Side-chain swaps in a minibinder against a phosphopantetheinyl transferase

Target, a cyanobacterial 4'-phosphopantetheinyl transferase superfamily protein: MLEVCSWTVPPSNLQLSDREVHIWQADLTCLDAEVEKLAPLLSADEQHRAARFRFERDRRKFILARGILRNLLSQYLQCDPSTLSFEYGKYGKPTLIGSNLLSFNLAHSGDRVLYAVTQHDPIGIDIEQLRPVQQIEQIVSRYFSPEERQAFQSLPVNQQPLAFFRAWTGKEAFLKAIGSGLSLPLDQVAITLLPGQPAELLGLPADHSVKQWKLHQFVPAAGYVGAIVVPQKSLQIGFWQL

Starting binder, 75 residues: MTKEELKEKAEKKFEEMEKSGFGGSNYGEADVSFDNITLEDAEYFIDNMEEYFYNYGSMYEVFMKFFNALDKLEE

Folding the sequences together gives this model.
């Protein structure tokens, strides 16, 4: 059983080495009052995107998440957060414009947002709140490998949601690390499913090797699961509270 | 439209997008919520599905949340 991560206050002189991953957590319900402060930090295209949300609650969450991202990256880069420029891959993955800046990824579930930052290593992060899943067997049949399906079906029904979201977040974290969209066959991204076993990438599609990537699973808060995927190398993970 | 007609339309459109290789993943967009939607909200989502997947992240997660909410509409 994984225990909840210990989120700590970062050191006042924040440093990031090429041997570290920093994961940040924010609770957007606690930060809603910051929307007015953060909105001016957004670029014109981000303000346009914010204005396109149908529901005000989603617009405010987007402003918070993107404004916090700009503040975090600007701390590492020691620049004005409003001057950061992003470009977007074919499938929407944002990256900083510039050479050899930071690598980052973020994920949302409910009112929680996680930010992962590395010096140069590609990184994907995902978070999911545990919940009942409608049509879980159809999803498993379509997107899980045969071995994953067998492991899933061997579990008591009350353990199936946890196993599902652990595998799902691992798959999503891998896709996000490589910047891929739906063109990658999810049933070929195979993850350890059984509770109590170390998280591992068990299989990847052609052009990728499990020896090149490291999956790390964690519990960001009670009732949540999280995953990161990074290159296989010796890295230390810091968990910081916003 | 009826709930059942919307479910069929949504599934058809999702399958067409999946077949075309349209991609989205949770790349730091806002987490979408379909709490307390109406049939009109559901129709809006179906008509604008590509924008949601592009702006909100994982196509599979967004669709799963939507379909669950639509299924609950007539309790």
């Amino acid at each position: 059983m994984l225990e909840v991560c210990s989120w700590t206050v970062p050191p006042s002189n924040l440093q990031l080495s090429d041997r570290e991953v920093h994961i940040w957590q924010a609770d957007l319900t606690c930060l809603d009052a910051e929307v007015e402060k953060l909105a001016p930090l957004l670029s014109a295209d981000e303000q346009h995107r914010a204005a396109r949300f149908r529901f005000e609650r989603d617009r405010r969450k987007f402003i918070l998440a993107r404004g916090i991202l700009r503040n975090l990256l600007s701390q590492y880069l020691q620049c004005d957060p409003s001057t950061l420029s992003f470009e977007y891959g074919k499938y929407g993955k944002p990256t900083l414009i510039g050479s050899n800046l930071l690598s980052f990824n973020l994920a949302h579930s409910g009112d929680r947002v996680l930010y992962a930052v590395t010096q140069h290593d590609p990184i994907g992060i995902d978070i999911e709140q545990l919940r009942p899943v409608q049509q879980i067997e159809q999803i498993v049949s379509r997107y899980f490998s045969p071995e994953e399906r067998q492991a899933f079906q061997s579990l008591p029904v009350n353990q199936q949601p946890l196993a599902f979201f652990r595998a799902w977040t691992g798959k999503e974290a891998f896709l996000k690390a490589i910047g891929s969209g739906l063109s990658l066959p999810l049933d070929q991204v195979a993850i350890t499913l059984l509770p109590g076993q170390p998280a591992e990438l068990l299989g990847l599609p052609a052009d990728h090797s499990v020896k090149q990537w490291k999956l790390h699973q964690f519990v960001p808060a009670a009732g949540y699961v999280g995953a990161i995927v990074v290159p296989q190398k010796s890295l230390q993970i810091g968990f910081w509270q916003l | 439209m009826t709930k059942e007609e919307l479910k069929e339309k949504a599934e058809k459109k999702f399958e067409e997008m999946e077949k075309s290789g349209f991609g989205g993943s949770n790349y730091g967009e806002a987490d979408v919520s379909f709490d307390n939607i109406t049939l009109e909200d559901a129709e809006y989502f179906i008509d604008n599905m590509e924008e949601y997947f592009y702006n909100y992240g994982s196509m599979y997660e967004v669709f799963m949340k939507f379909f669950n909410a639509l299924d609950k509409l007539e309790e």

The site combines a cluster of target arginines (R49, R52, R54, R57), a strand carrying H108 and S109, the acids E128 and E172, and a largely nonpolar patch around I139, Y143 and W168. The binder meets it with three helices and a long loop. All structures and binding outcomes here come from computation, not experiment.

Each mutant is compared with the parent sequence, meaning the best design so far. From here on, target residues are labelled as such, and all others are the binder's.

The first mutant combines A30W, D41Q and S58R. In the loops, A30 rests against target F53 and F62, and S58 hydrogen-bonds to target E172. D41, in helix 2, forms a salt bridge with target R54. The mutant shows reduced predicted binding and is set aside. No reliable bound structure emerges. Crowding by tryptophan and loss of the acid's charge are both plausible causes, but the swaps cannot be separated.

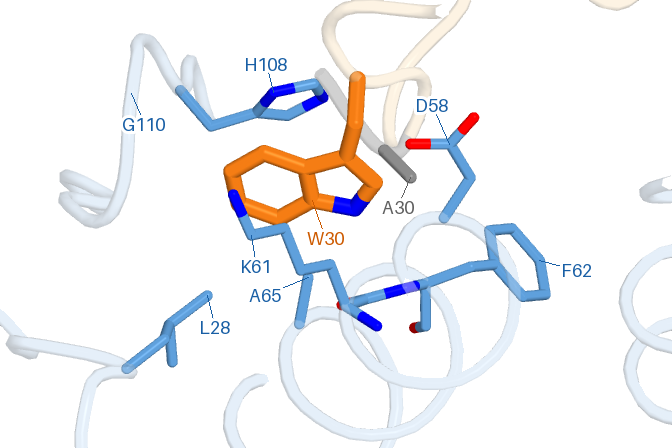
A30W near target D58, F62 and H108, with the old side chain gray, the new one orange and target residues blue. Here and below, any dashes link polar atoms that lie close in one sampled model; the text goes by what most predictions agree on, which may be fewer bonds.

M64W changes a helix 3 methionine that lies against target V133 and I139. Placed in the parent sequence, it shifts predicted binding favorably and is kept. The tryptophan packs against target I139 and Y143 and hydrogen-bonds to the latter. Its broad ring probably covers this nonpolar patch better than a slender methionine can.

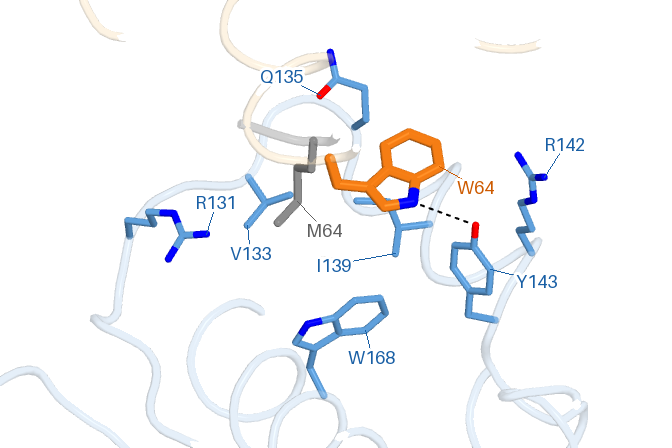
M64W among target V133, I139, Y143 and W168.

Next come three loop swaps, N26M, A30N and S58Y. N26 grazes target Y91, A30 touches target F53, and S58 hydrogen-bonds to target E172. Between mutant and parent sequence, the predicted advantage goes to the parent. M26 reaches target L175 and G181, N30 hydrogen-bonds to target D58 and H108, and Y58 leans on target E172 without the hydrogen bond. Elsewhere, F14 and E15 lose hold of target R142. The losses may outweigh the gains, though no single swap can be blamed.

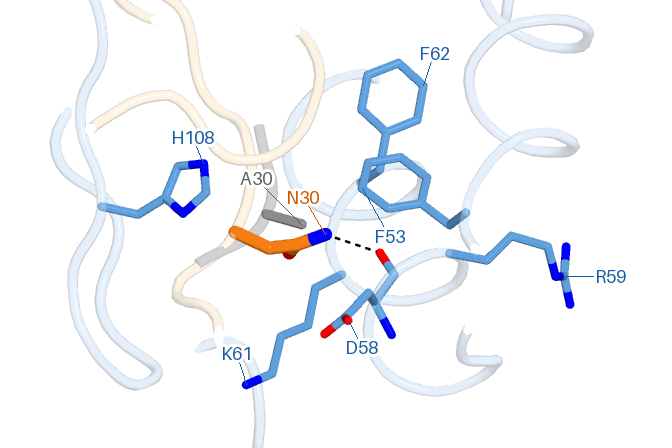
A30N near target F53, D58, K61 and H108.

F34Y adds a hydroxyl to a loop residue with no lasting target contact. In terms of predicted binding it is an improvement, and it joins the parent sequence. The tyrosine only brushes target R57, but the binder shifts position, and neighboring S33 gains packing and a hydrogen bond with that arginine. The benefit is probably indirect.

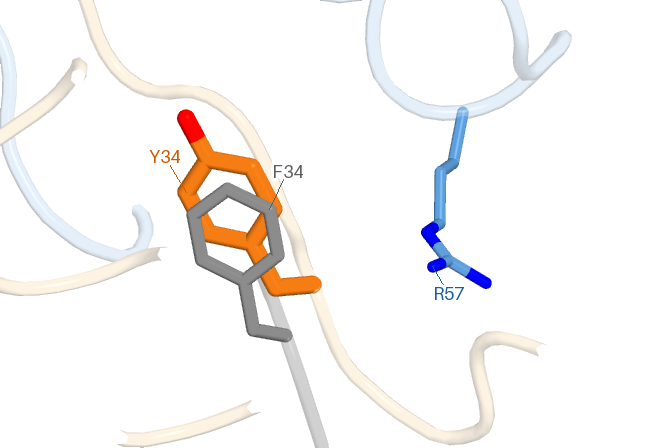
F34Y beside target R57.

Another mutant brings together G24Y, Y27E and E61K. In the loop, G24 skims target E172, L175 and L186, and Y27 lies on target G92. E61, in helix 3, sits near the like charge of target E128. One would expect this mutant to bind more tightly, and all three swaps are carried forward. Y24 packs against target Y143, L175 and L182, and E27 lies along target G92, K93 and P94. K61 forms salt bridges with target D126 and E128 and hydrogen-bonds to the backbone of target H108. Turning repulsion into attraction is an appealing explanation, but the lysine's share of the gain is unknown.

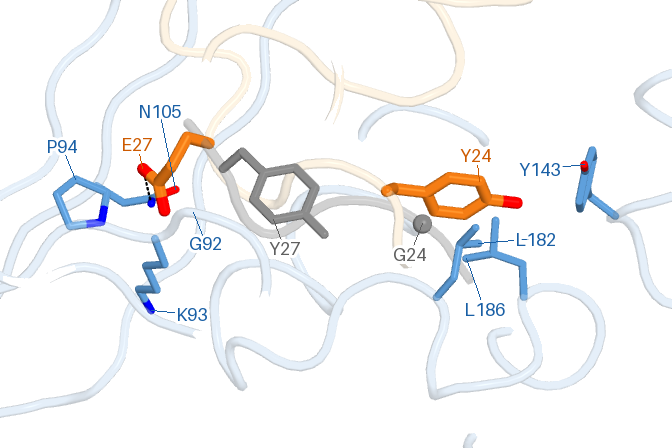
Y27E and G24Y with target G92, K93, P94, Y143 and L182.

N26P, S33N and N55Y follow as a group. N26 lightly touches target K93, K176 and nearby residues, S33 hydrogen-bonds to target R57 and D58, and N55, in helix 2, grazes target R49. The predicted outlook for binding is strongly negative. The mutant yields no trustworthy complex. Disturbing the hydrogen bonds of S33 or stiffening the loop with proline could each contribute.

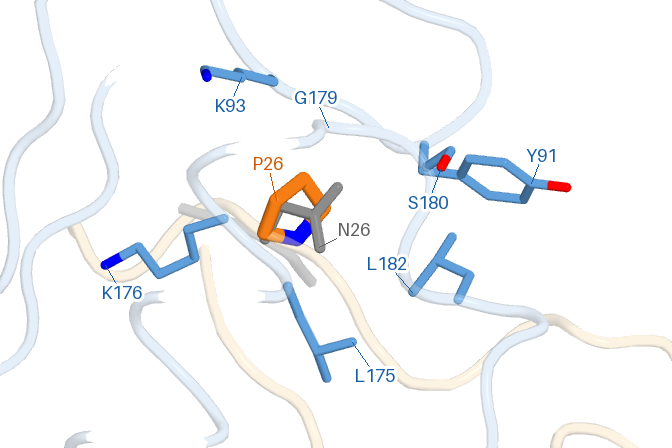
N26P near target Y91, K93, L175 and K176.

F14R replaces a helix 1 phenylalanine that rests against target R142. The mutant shows greatly reduced predicted binding. The new arginine sits close to target R142, and the salt bridge from E18 to that residue disappears. An aromatic ring can lie comfortably against arginine, whereas another positive charge probably repels it.

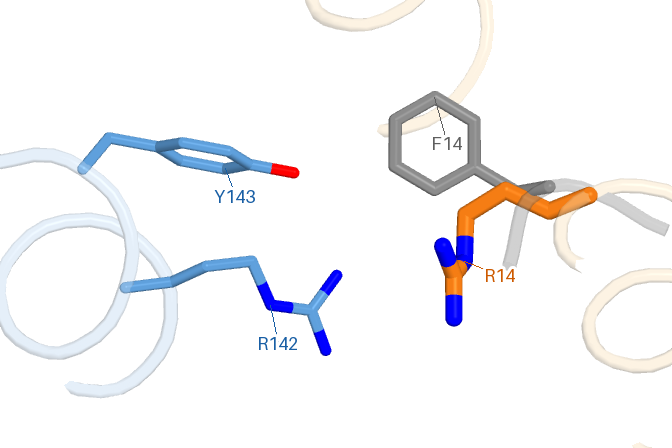
F14R beside target R142 and Y143.

Y60A removes a helix 3 ring that packs against target E128, F165 and W168. In the parent sequence, this swap shifts predicted binding sharply for the worse. Alanine touches target Y143 and W168, and W64 now contacts target F165. A methyl group presumably cannot fill the space that the tyrosine occupies, even with its neighbors rearranged.

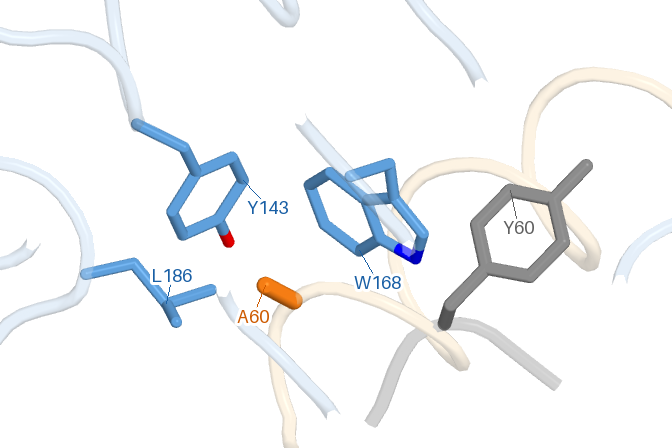
Y60A with target Y143, W168 and L186, the old binder overlaid on the new pose.

F63Y alters a helix 3 residue that makes no persistent contact with the target. Here the predicted binding advantage lies with the parent sequence. The tyrosine makes no such contact either, so the interface offers no explanation. Its hydroxyl may be poorly accommodated within the binder itself.

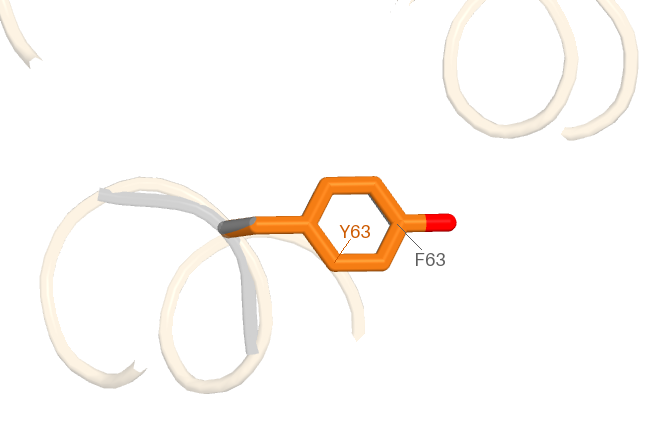
F63Y, with no target residue close enough to draw.

N26P now appears alone, replacing the loop asparagine that skims target K93, N105, L175, K176 and G181. For predicted binding, it is a step backward. Proline only grazes target E172 and K176. Since neither side chain makes firm contact, the cost may come from proline restricting the loop's backbone.

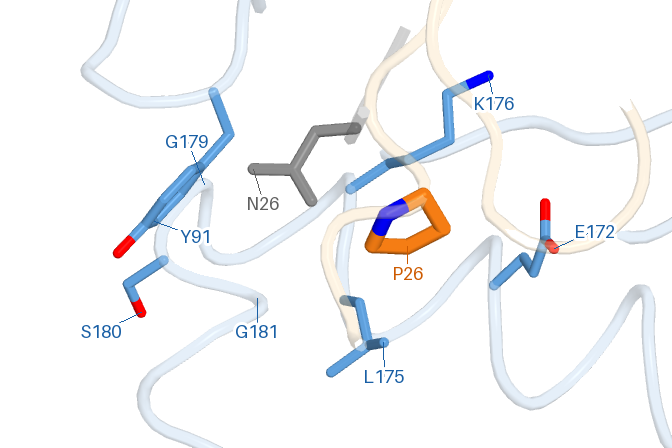
N26P near target E172, L175, K176 and G181.

The next mutant carries S25W, W64F and N68T. Loop residue S25 brushes target Y91. In helix 3, W64 packs against target Q135, Q138, I139 and Y143, and N68 against target Q134. One would expect the mutant to bind much more weakly than the parent sequence. W25 settles on target Y91 and G92, but T68 scarcely reaches target Q134. F64 touches target V133 and I139, just as methionine does in the starting binder. This fits a preference for the larger ring at 64, although the other swaps may share the blame.

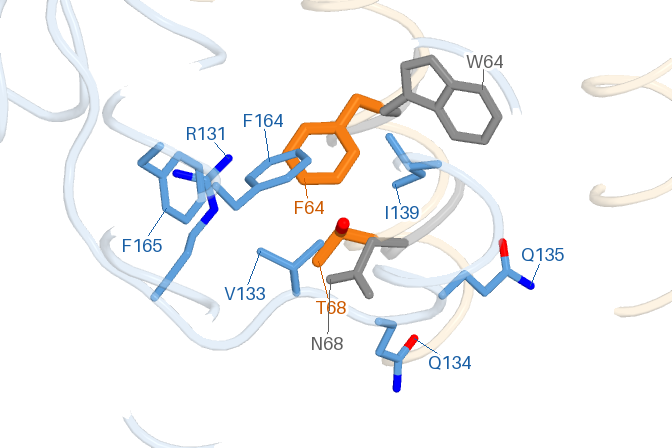
W64F and N68T near target V133, Q134, Q135 and I139.

N55Y, on its own, enlarges the helix 2 residue that just reaches target R49. The predicted outlook is roughly neutral, and the parent sequence stays as it is. Y55 packs against target R49 and hydrogen-bonds to it through the backbone, while K72 loses contact with target Q134. An added contact need not bring a net gain.

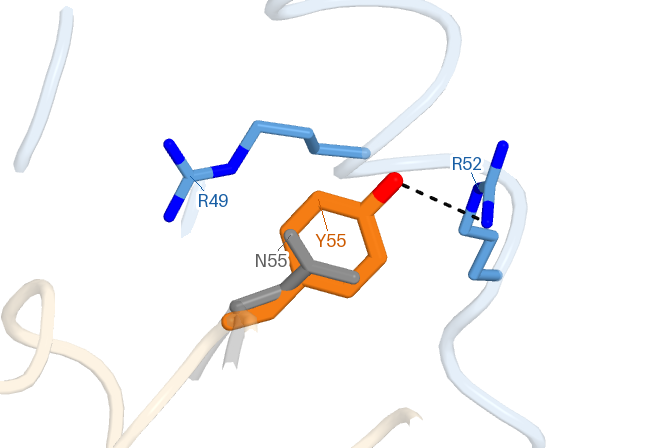
N55Y beside target R49 and R52.

N55Y then returns with V32I and Y54R. Loop residue V32 lightly touches target F53 and D58, while in helix 2, Y54 rests on target G92 and N55 grazes target R49. This mutant shows improved predicted binding and becomes the parent sequence. Y55 again packs against target R49, I32 only brushes target D58, and the binder's new R54 has no stable partner. M59 gains contact with target L182, and K61 loses its bridge to target D126. Because N55Y alone is neutral, the gain probably needs at least one of the other swaps, but their contacts do not reveal why.

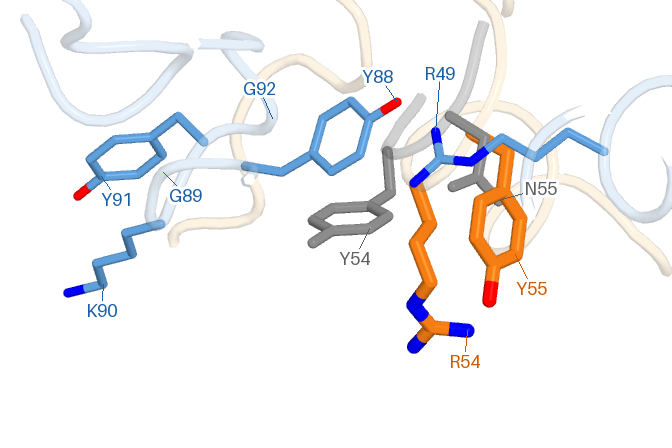
N55Y and Y54R with target R49, Y88, Y91 and G92.

M17L, N26P and Y60A are combined next. M17, in helix 1, has no regular target contact, N26 skims target R49, R66, Y88 and G92, and Y60 packs against target E128, F165 and W168. Together the swaps shift predicted binding steeply downward. L17 stays off the target, P26 meets target K93, and A60 touches target Y143 and W168, both of which M59 lets go. N26P and Y60A are each unfavorable alone, so they probably account for much of the loss.

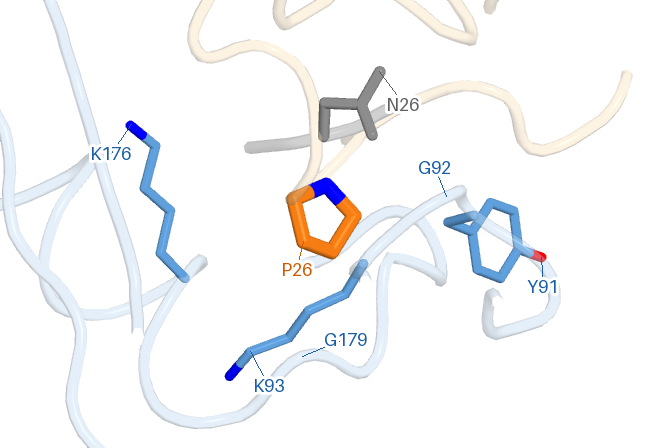
N26P near target Y91, G92 and K93, the old binder overlaid on the new pose.

F14R is tried in the current parent sequence, where F14 merely brushes target Y143. The predicted advantage goes to the parent. Arginine again lands near target R142. A penalty even where the phenylalanine contributes little contact supports charge repulsion as the cause.

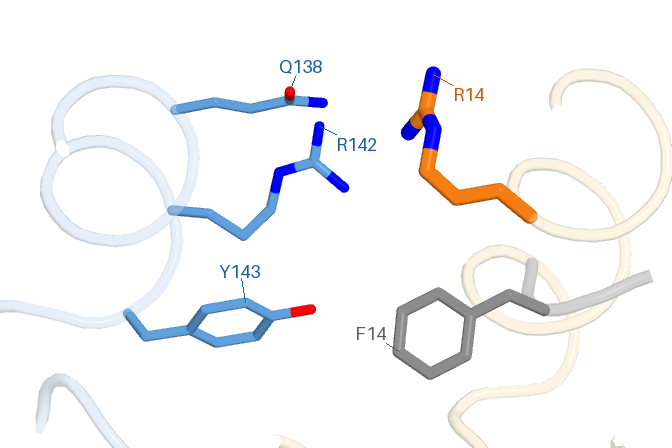
F14R near target Q138, R142 and Y143.

A10L enlarges a helix 1 residue with no sustained target contact. In predicted binding, it is a large step backward. Leucine also stays clear of the target, yet hydrogen bonds from E18 to target Y143 and from D31 to target H108 are lost. The extra bulk may disturb the binder's own packing and displace these groups.

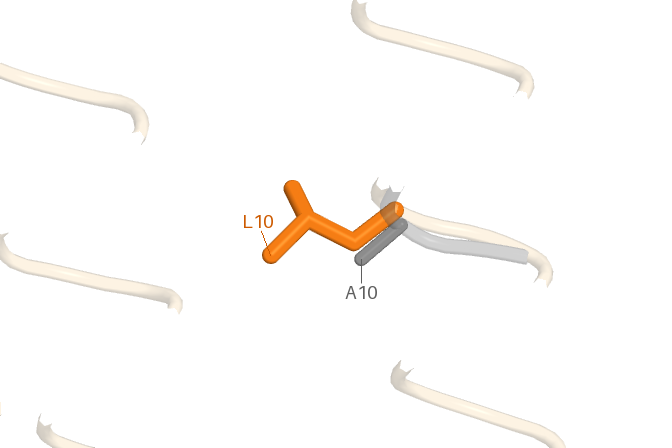
A10L, with no target residue near enough to show.

E40W replaces a helix 2 glutamate at the fringe of target R54. One would expect this mutant to bind more weakly. Tryptophan makes equally slight contact there, so the ring gains little, while removing a negative charge near the target's arginines may cost some attraction.

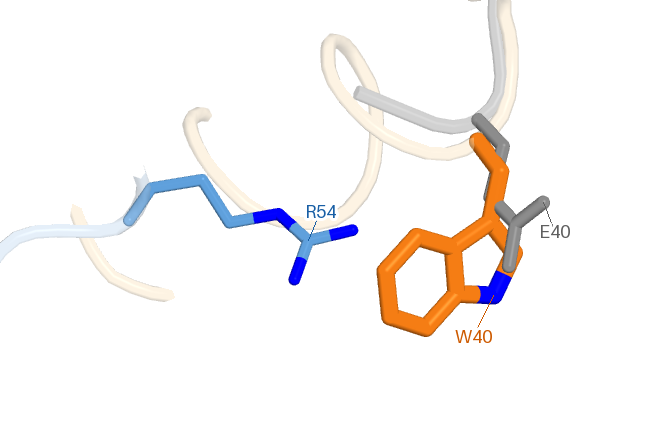
E40W beside target R54.

The best design overall carries G24Y, Y27E, V32I, F34Y, Y54R, N55Y, E61K and M64W. It is predicted to bind far better than the starting binder, and its interface is modelled with confidence.

Final binder: MTKEELKEKAEKKFEEMEKSGFGYSNEGEADISYDNITLEDAEYFIDNMEEYFRYYGSMYKVFWKFFNALDKLEE

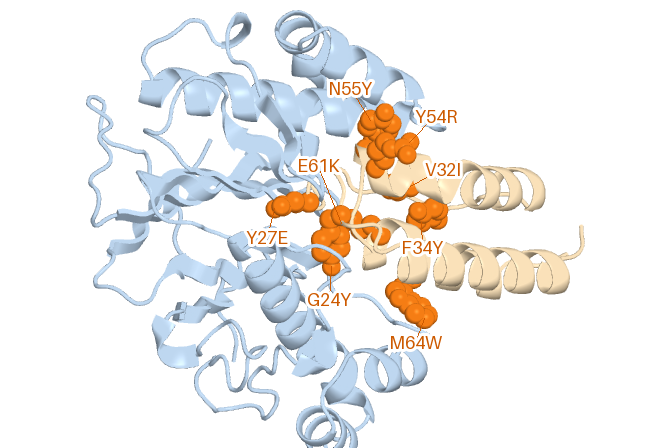
The whole final complex, with the target pale blue, the binder pale orange and side chains that differ from the start as orange spheres.

The predictions favor large aromatic side chains on helix 3, with Y60 against target F165 and W168, W64 against target I139 and Y143, and M59 packing alongside. They also favor complementary charges. E18, D41 and E51 pair with target R142, R54 and R52, and K61 faces target E128, although none of these pairs is tested alone. The loop holds target H108 and R57 through hydrogen bonds from G28, D31 and S33, with tyrosine preferred to phenylalanine at 34, while Y56 lies against target R49, R52 and F53.

The same predictions argue against arginine at 14, proline at 26, alanine at 60 and tryptophan in place of the acid at 40. They also favor leaving A10 small and F63 nonpolar, even though neither has a steady contact with the target.